# Reading a minibinder interface, edit by edit

The surface this binder covers is a stretch of largely nonpolar strands, bordered by loops, on the phosphatidylglycerol/phosphatidylinositol transfer protein of Aspergillaceae. The binder has 79 residues and meets it with four strands. All structures and effects on binding here come from computational prediction, not experiment.

Target sequence: MNTLFLLASLTAGALAQNAAIGLPKAQESIQAGANNLVVQVQRPNTLTGSEEVAVVIGIQSCADSPCRDPKDVMGHILYNGPFKPVYHEASLPPYQNFTVTVPKSVGAGKAVIGVAHVALVGAGPFPMLQTLEQSVQIA

Starting binder: MSKDIKLTKLYEKTVELKDKDGKEKYKLSPYIAETPDGDQYLLVKVEEPKTIRYVLSGGKPKGLTEEQAEELIKLLEEQ

The predicted pose of the binder on its target:
Amino acid sequence: MNTLFLLASLTAGALAQNAAIGLPKAQESIQAGANNLVVQVQRPNTLTGSEEVAVVIGIQSCADSPCRDPKDVMGHILYNGPFKPVYHEASLPPYQNFTVTVPKSVGAGKAVIGVAHVALVGAGPFPMLQTLEQSVQIA
Amino acid sequence: MSKDIKLTKLYEKTVELKDKDGKEKYKLSPYIAETPDGDQYLLVKVEEPKTIRYVLSGGKPKGLTEEQAEELIKLLEEQ
Repeated sequence: MNTLFLLASLTAGALAQNAAIGLPKAQESIQAGANNLVVQVQRPNTLTGSEEVAVVIGIQSCADSPCRDPKDVMGHILYNGPFKPVYHEASLPPYQNFTVTVPKSVGAGKAVIGVAHVALVGAGPFPMLQTLEQSVQIA
Repeated sequence: MSKDIKLTKLYEKTVELKDKDGKEKYKLSPYIAETPDGDQYLLVKVEEPKTIRYVLSGGKPKGLTEEQAEELIKLLEEQ
């Protein structure tokens, strides 16, 4: 019989930074409605290991209000699916590039790209939920 | 018709890991939960061999009311 209980917790991202957004760069200009936006999510490899579960990529407009933290607002979902980072350049950690479409409803102005990273980490294993953000400009 | 909390299920995955006596399955299901006032919570339902846990993010500064937390649990049990 499975035991059900609710545990509210913060992600462990404040102590150990595991993932990062490598693209787009901060404040990069992105055309409204673009169907070729590349979001690069980097995942440094660790010897303790992790099992990758999911990445969720979202975008929110900040045109008429201050940008909110992705952990509070993901906005329009651009991708939700598996995450399979691999090495590419020797100078970069493993990563996966995601080609996504910016919805036309995301108007011109400031915007934030958010990434939710879900994994099982360590020997526990411990479930991990980490959020990343990147500020961009929609033209 | 609609509930106080709107729950959107995202990409889920089952992971098999070796334990003391064989493979154990962990199912991780991420969701977005949206309260009627527009606050969002990013959470992951974790189904472990003997327990179910939830990892929650969002809802600052006020968080969920006790009534909202009870409703969220009921919605998640329906998944």

Target residues are always identified as such; all others belong to the binder. Each mutant is built on, and compared with, the best design so far.

## 1. R53P + L56S

What does R53P + L56S do to the starting design? It is predicted to impair binding severely, leaving no reliable pose. In strand 4, Arg53 rested against target Pro127, while Leu56 grazed target Ala8, Ser9 and Leu10. Proline lacks a backbone NH and may disrupt the strand, though the edits cannot be separated.

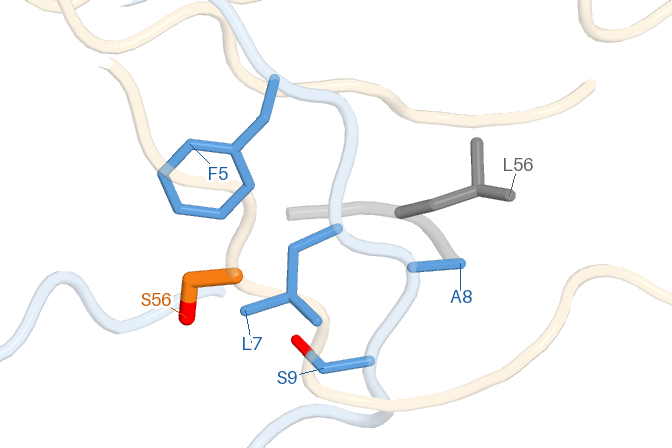
L56S laid onto the earlier pose near target Ala8 and Ser9, with the old side chain gray, the new orange and target residues blue. Throughout, dashed lines are the polar contacts of just the one model drawn; only those that persist from model to model count as bonds in the text.

## 2. L10Y + V46L + E48Q

How does L10Y + V46L + E48Q fare? It underperforms badly in silico, again without a trustworthy pose. Leu10 lay against target Val56 and Asn80, and Val46 against target Pro127; Glu48 had no steady partner. Larger side chains may crowd the first two sites.

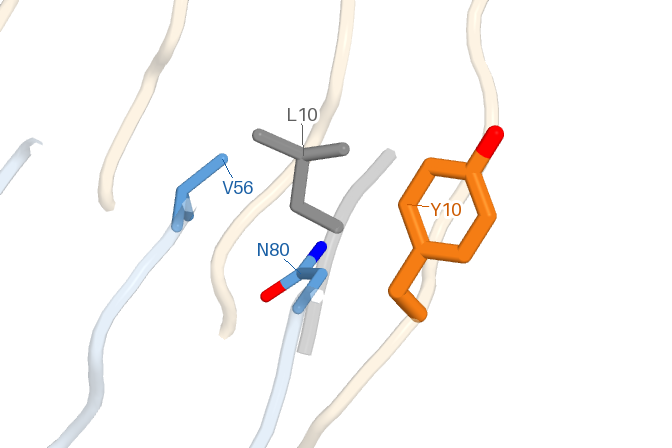
L10Y beside target Val56 and Asn80.

## 3. S57V + E77R

What follows from S57V + E77R? The pair is computed to be unfavorable. Loop residue Val57 presses more closely than serine against target Lys71 and Leu129, but Val55 loses that leucine, suggesting contact is merely traded. Arg77, in the helix, has no lasting target contact.

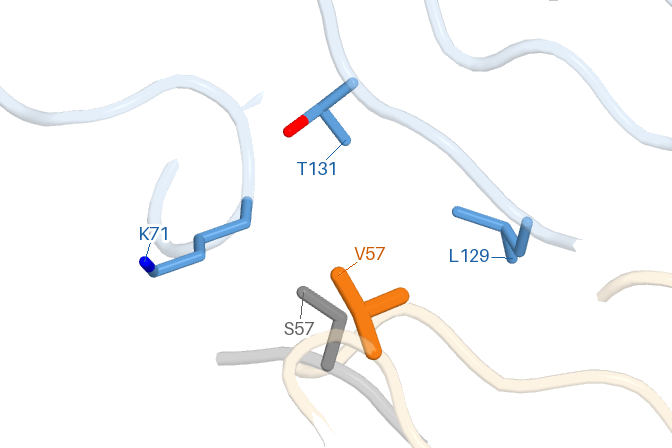
S57V with target Lys71, Leu129 and Thr131.

## 4. P30I + V55L

What is the effect of P30I + V55L? It is predicted to improve binding greatly, and both edits carry forward. In strand 2, Ile30 settles against target Val118, which proline only brushed. In strand 4, Leu55 keeps target Pro127 and Leu129 and adds Met128. Both plausibly cover the nonpolar surface better, and isoleucine restores a backbone NH.

Elsewhere, Asp39 forms a salt bridge with target Arg68, and Gln40 gains hydrogen bonds to the backbone of target Asp72 and Gly75, while Tyr11 releases target Asn80. Neither edit can take sole credit.

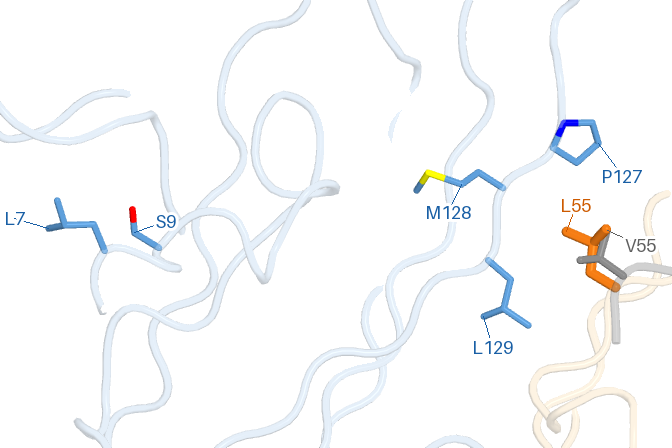
V55L beside target Pro127, Met128 and Leu129.

## 5. L17R + K18E + E47F

How does L17R + K18E + E47F compare? This mutant underperforms in silico. Arg17, in strand 1, keeps leucine's contact with target Pro125, and positions 18 and 47 stay unengaged. Leu42 trades target Met74 for Val56 and Leu129, and Val44 loses target Leu129, but no clear cause emerges.

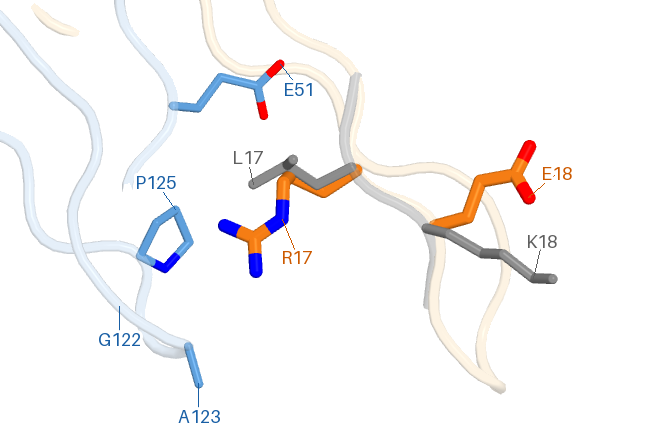
L17R + K18E near target Glu51 and Pro125.

## 6. I32F + V44S

What happens with I32F + V44S? The result is computed to be highly unfavorable, with no dependable pose. Ile32 touched target Met74, and Val44, in strand 3, covered target Val118 and Leu129. Serine may leave that greasy patch poorly covered, or phenylalanine may be too bulky.

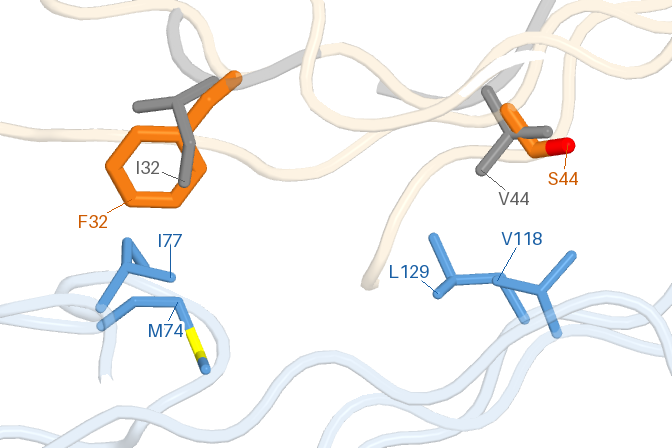
I32F + V44S laid onto the earlier pose, with target Met74, Ile77, Val118 and Leu129.

## 7. D39I + S57E

Does D39I + S57E help or hurt? It is predicted to impair binding sharply. Ile39, in strand 3, touches target Asp72 but cannot make aspartate's salt bridge to target Arg68. Glu57 exchanges a hydrogen bond to the backbone of target Lys71 for bonds to target Thr131. Its wider reach apparently does not offset the losses.

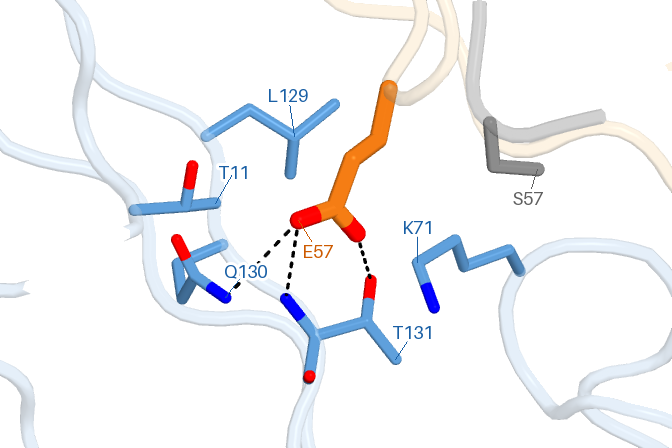
S57E near target Lys71 and Thr131, with the old binder laid onto the new pose.

## 8. Y11S + D39F + L55V

Where does Y11S + D39F + L55V land? It underperforms by a wide margin in silico. Ser11, in strand 1, hydrogen-bonds to target Asn80 but gives up the ring's cover of target Ala54, Gly81 and Pro82. Phe39 forfeits the salt bridge, and Val55 no longer reaches target Met128. Any of these losses could matter.

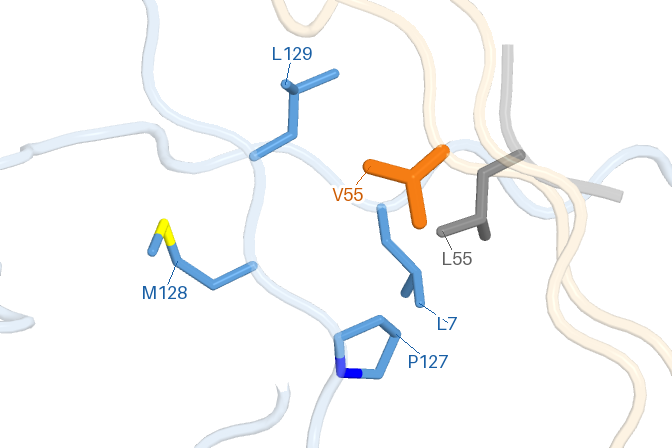
L55V beside target Pro127, Met128 and Leu129.

## 9. D19T + I32L + Y41L

What about D19T + I32L + Y41L? This mutant outperforms the best design so far in silico, and all three edits are kept. Position 19 stays out of contact, Leu32 only skims target Met74 and Ile77, and Leu41 meets target Asp72 as tyrosine did.

Nearby, Gln40 now bonds to target Met74 backbone to backbone, and Leu42 gains target Val56 but loses Ala116. Strand 3 may sit better against the target loop, although the edited residues' own contacts do not explain the gain.

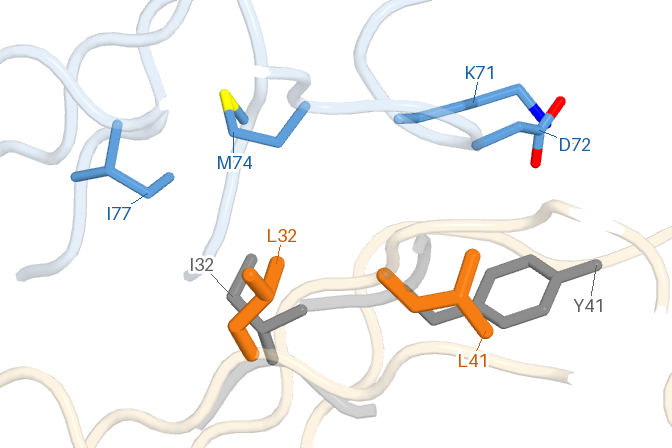
Y41L + I32L with target Lys71, Asp72, Met74 and Ile77.

## 10. L10R + L28A

What comes of L10R + L28A? It is computed to be strongly unfavorable. Arg10 leaves target Val56, touches target Ile77 and hydrogen-bonds to target Asn80. Ala28, in strand 2, retains target Val53 but falls short of Leu120. The new polar bond probably cannot replace the lost hydrophobic cover.

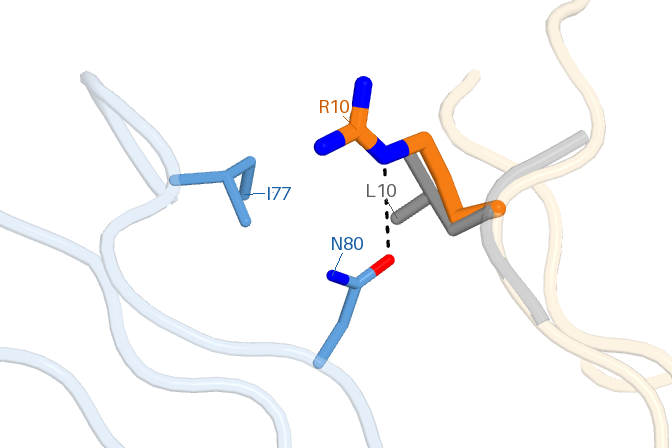
L10R near target Ile77 and Asn80, with the old binder laid onto the new pose.

## 11. L17R + K23I + L42I

How does L17R + K23I + L42I perform? Predicted binding is essentially unchanged, and the edits are not kept. Arg17 loses target Glu51, keeps Pro125 and bonds to the backbone of target Ala123. Position 23 remains unengaged. Ile42 adds target Ala116 and Leu129 to Val56 and Met74, without net benefit.

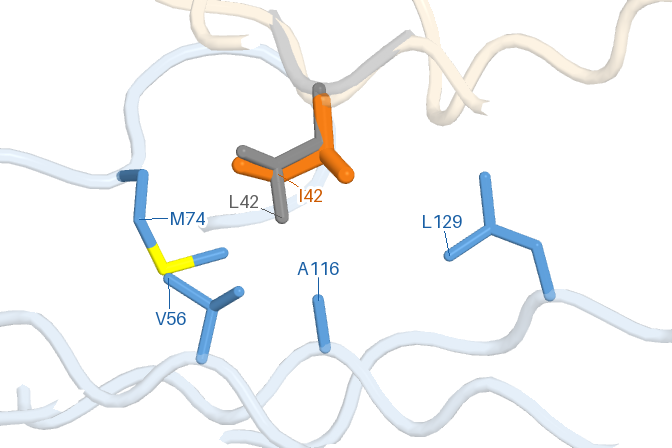
L42I among target Val56, Met74, Ala116 and Leu129.

## 12. L17R + L42I

And L17R + L42I alone? The pair is computed to be about neutral and is also set aside. Ile42 makes the same wider contacts, while Arg17 holds only target Pro125. Comparison with the previous mutant suggests that K23I and the bond to target Ala123 matter little.

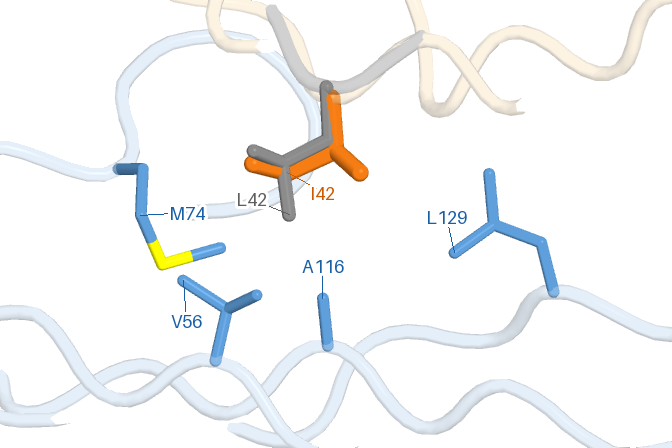
L42I with target Val56, Met74, Ala116 and Leu129.

## 13. Q40M + L41N + R53L

What does Q40M + L41N + R53L bring? It is predicted to impair binding heavily. Met40 preserves the backbone pairing with target Asp72 and Met74, but lacks glutamine's amide for bonding to target Gly75. Asn41 swaps contact with target Asp72 for a bond to the backbone of target Lys71. Leu53 still meets target Pro127, so the strand 3 edits are the likelier cause.

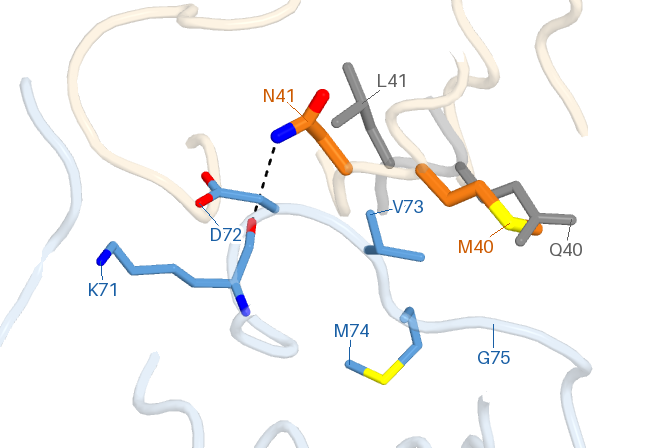
Q40M + L41N along target Lys71 to Gly75.

## 14. G38E + E48K + L55W

How is G38E + E48K + L55W judged? It underperforms in silico. Trp55 loses leucine's hold on target Pro127, Met128 and Leu129, probably because the ring is too large to fit there. Glu38 only grazes target Arg68 and Val73, as glycine did, and Lys48 drops a faint contact with target Pro127.

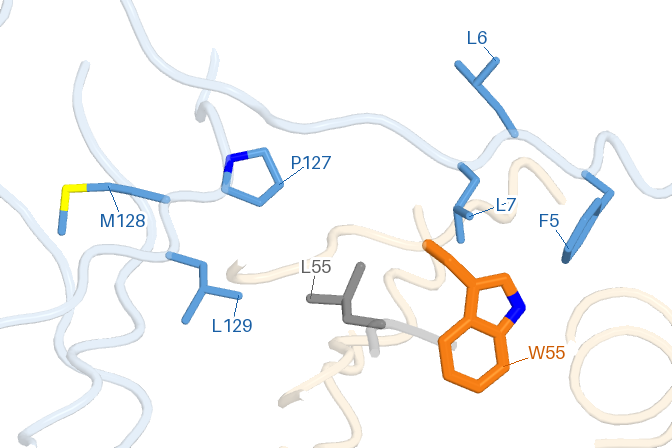
L55W near target Pro127, Met128 and Leu129.

## 15. Q40F + G58D

What results from Q40F + G58D? The combination is computed to be unfavorable. Phe40 keeps the backbone pairing but, like methionine, loses the hydrogen bond to target Gly75. Asp58 touches target Lys71 without glycine's backbone bond to it. Glycine's flexibility may be what allows that bond.

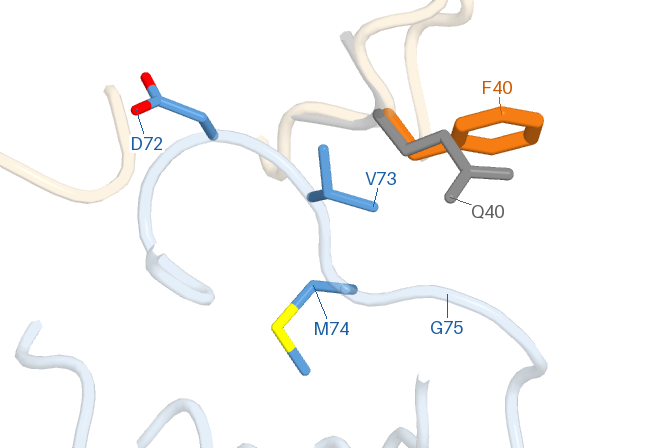
Q40F beside target Asp72 to Gly75.

## 16. L10Q + L17I + S57A

Which way does L10Q + L17I + S57A go? It is predicted to impair binding. Gln10 hydrogen-bonds to target Asn80 but abandons Val56, while Ile17 adds target Leu120. Ala57 cannot make serine's bond to target Lys71, and backbone bonds from Gln40 and Gly58 also disappear, suggesting a looser grip on the target loop.

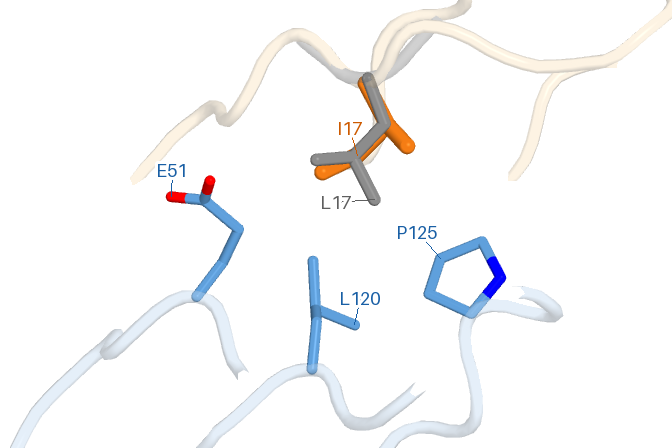
L17I with target Glu51, Leu120 and Pro125, the old binder laid onto the new pose.

## 17. L10V + Y11S + S57G

What does L10V + Y11S + S57G yield? A large deficit: it underperforms markedly in silico. Val10 keeps target Asn80 but misses Val56. Ser11 loses target Gly81 and Pro82 and only skims Ala54, and Gly57 loses the bond to target Lys71. Each smaller side chain gives something up, so the cost may be shared.

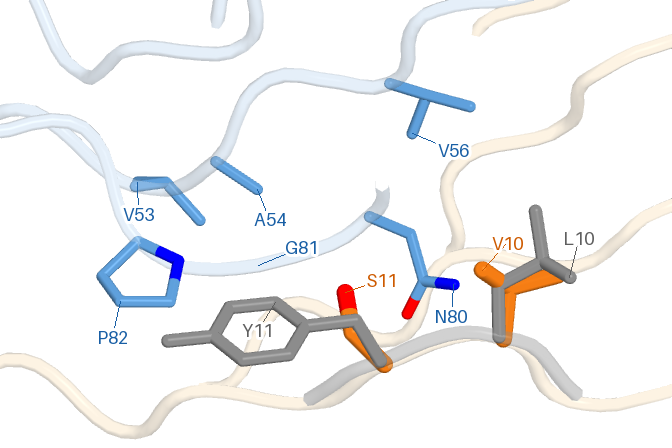
Y11S + L10V near target Ala54, Val56, Asn80 and Pro82.

## 18. L55W + S57T

How does L55W + S57T turn out? It is computed to be very unfavorable. The binder shifts, and Trp55 leaves leucine's site to brush target Phe5, Leu6 and Leu7. Thr57 loses the bond to target Lys71 despite having a hydroxyl, and backbone bonds from Gln40 and Gly58 break. Tryptophan again seems a poor fit, though threonine may contribute.

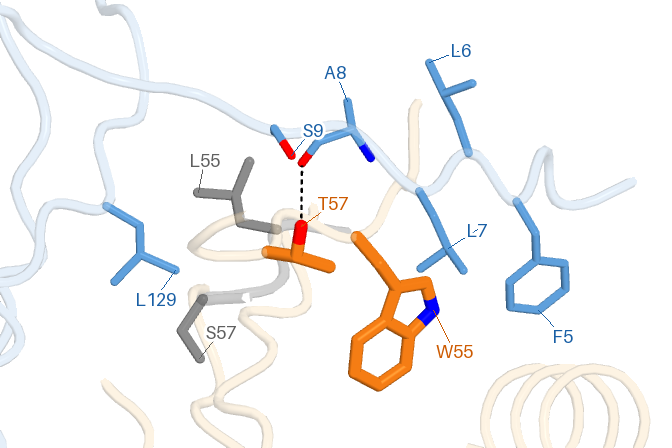
L55W + S57T near target Phe5 to Ser9 and Leu129, with the old binder laid onto the new pose.

## 19. L17V + L41A + L56K

What is the outcome of L17V + L41A + L56K? It is predicted to impair binding substantially. Val17 loses target Glu51, Ala41 loses target Asp72, and Lys56 grazes target Leu129 as leucine did. Backbone pairing with target Lys71 and Met74 breaks, and Lys60 nears the like-charged target Arg68. Since Arg17 also lost target Glu51 in neutral mutants, the disturbed loop contacts are the likelier explanation.

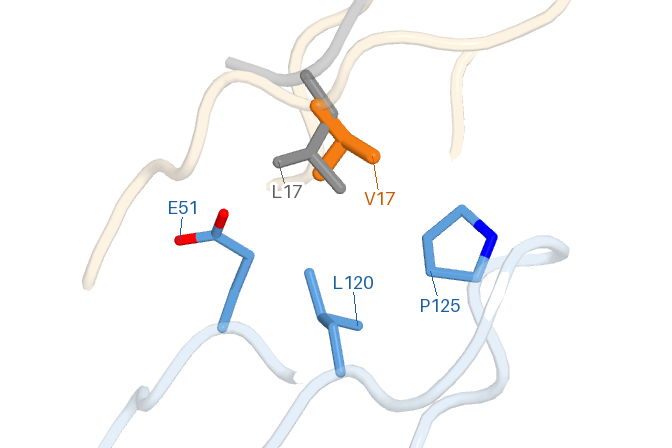
L17V with target Glu51, Leu120 and Pro125.

## What this target wants

The best design overall is mutant 9, carrying D19T + P30I + I32L + Y41L + V55L. It far outperforms the start in silico, with a confidently predicted interface.

Final binder: MSKDIKLTKLYEKTVELKTKDGKEKYKLSIYLAETPDGDQLLLVKVEEPKTIRYLLSGGKPKGLTEEQAEELIKLLEEQ

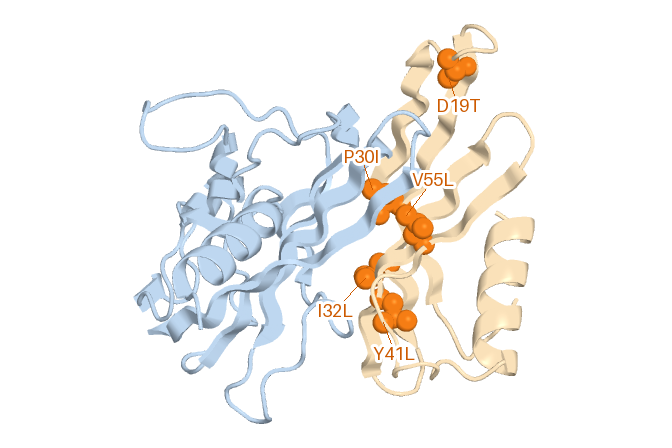
The final complex, with the target pale blue, the binder pale orange and side chains that differ from the start as orange spheres.

Because edits came in groups, these preferences are inferences. Across the target's strands, the predictions favor fitted hydrophobic side chains: Leu10 on target Val56, Leu28 on target Val53 and Leu120, Ile30 and Val44 on target Val118, and Leu55 on target Pro127 to Leu129. Tyr11 supplies a ring over target Ala54, Gly81 and Pro82. Arg17 and Ile42 appear tolerated together.

Along the target loop from Arg68 to Gly75, they favor specific polar chemistry: Asp39 for the salt bridge, Gln40 for its amide, and Ser57 and Gly58 for bonds to target Lys71, with Leu41 resting against target Asp72.

They argue against tryptophan at 55, shrinking Tyr11, replacing Leu10 or Ser57, and nonpolar residues at 39 or 40. New contacts alone do not ensure better predicted binding, especially when existing hydrophobic cover or loop hydrogen bonds are lost.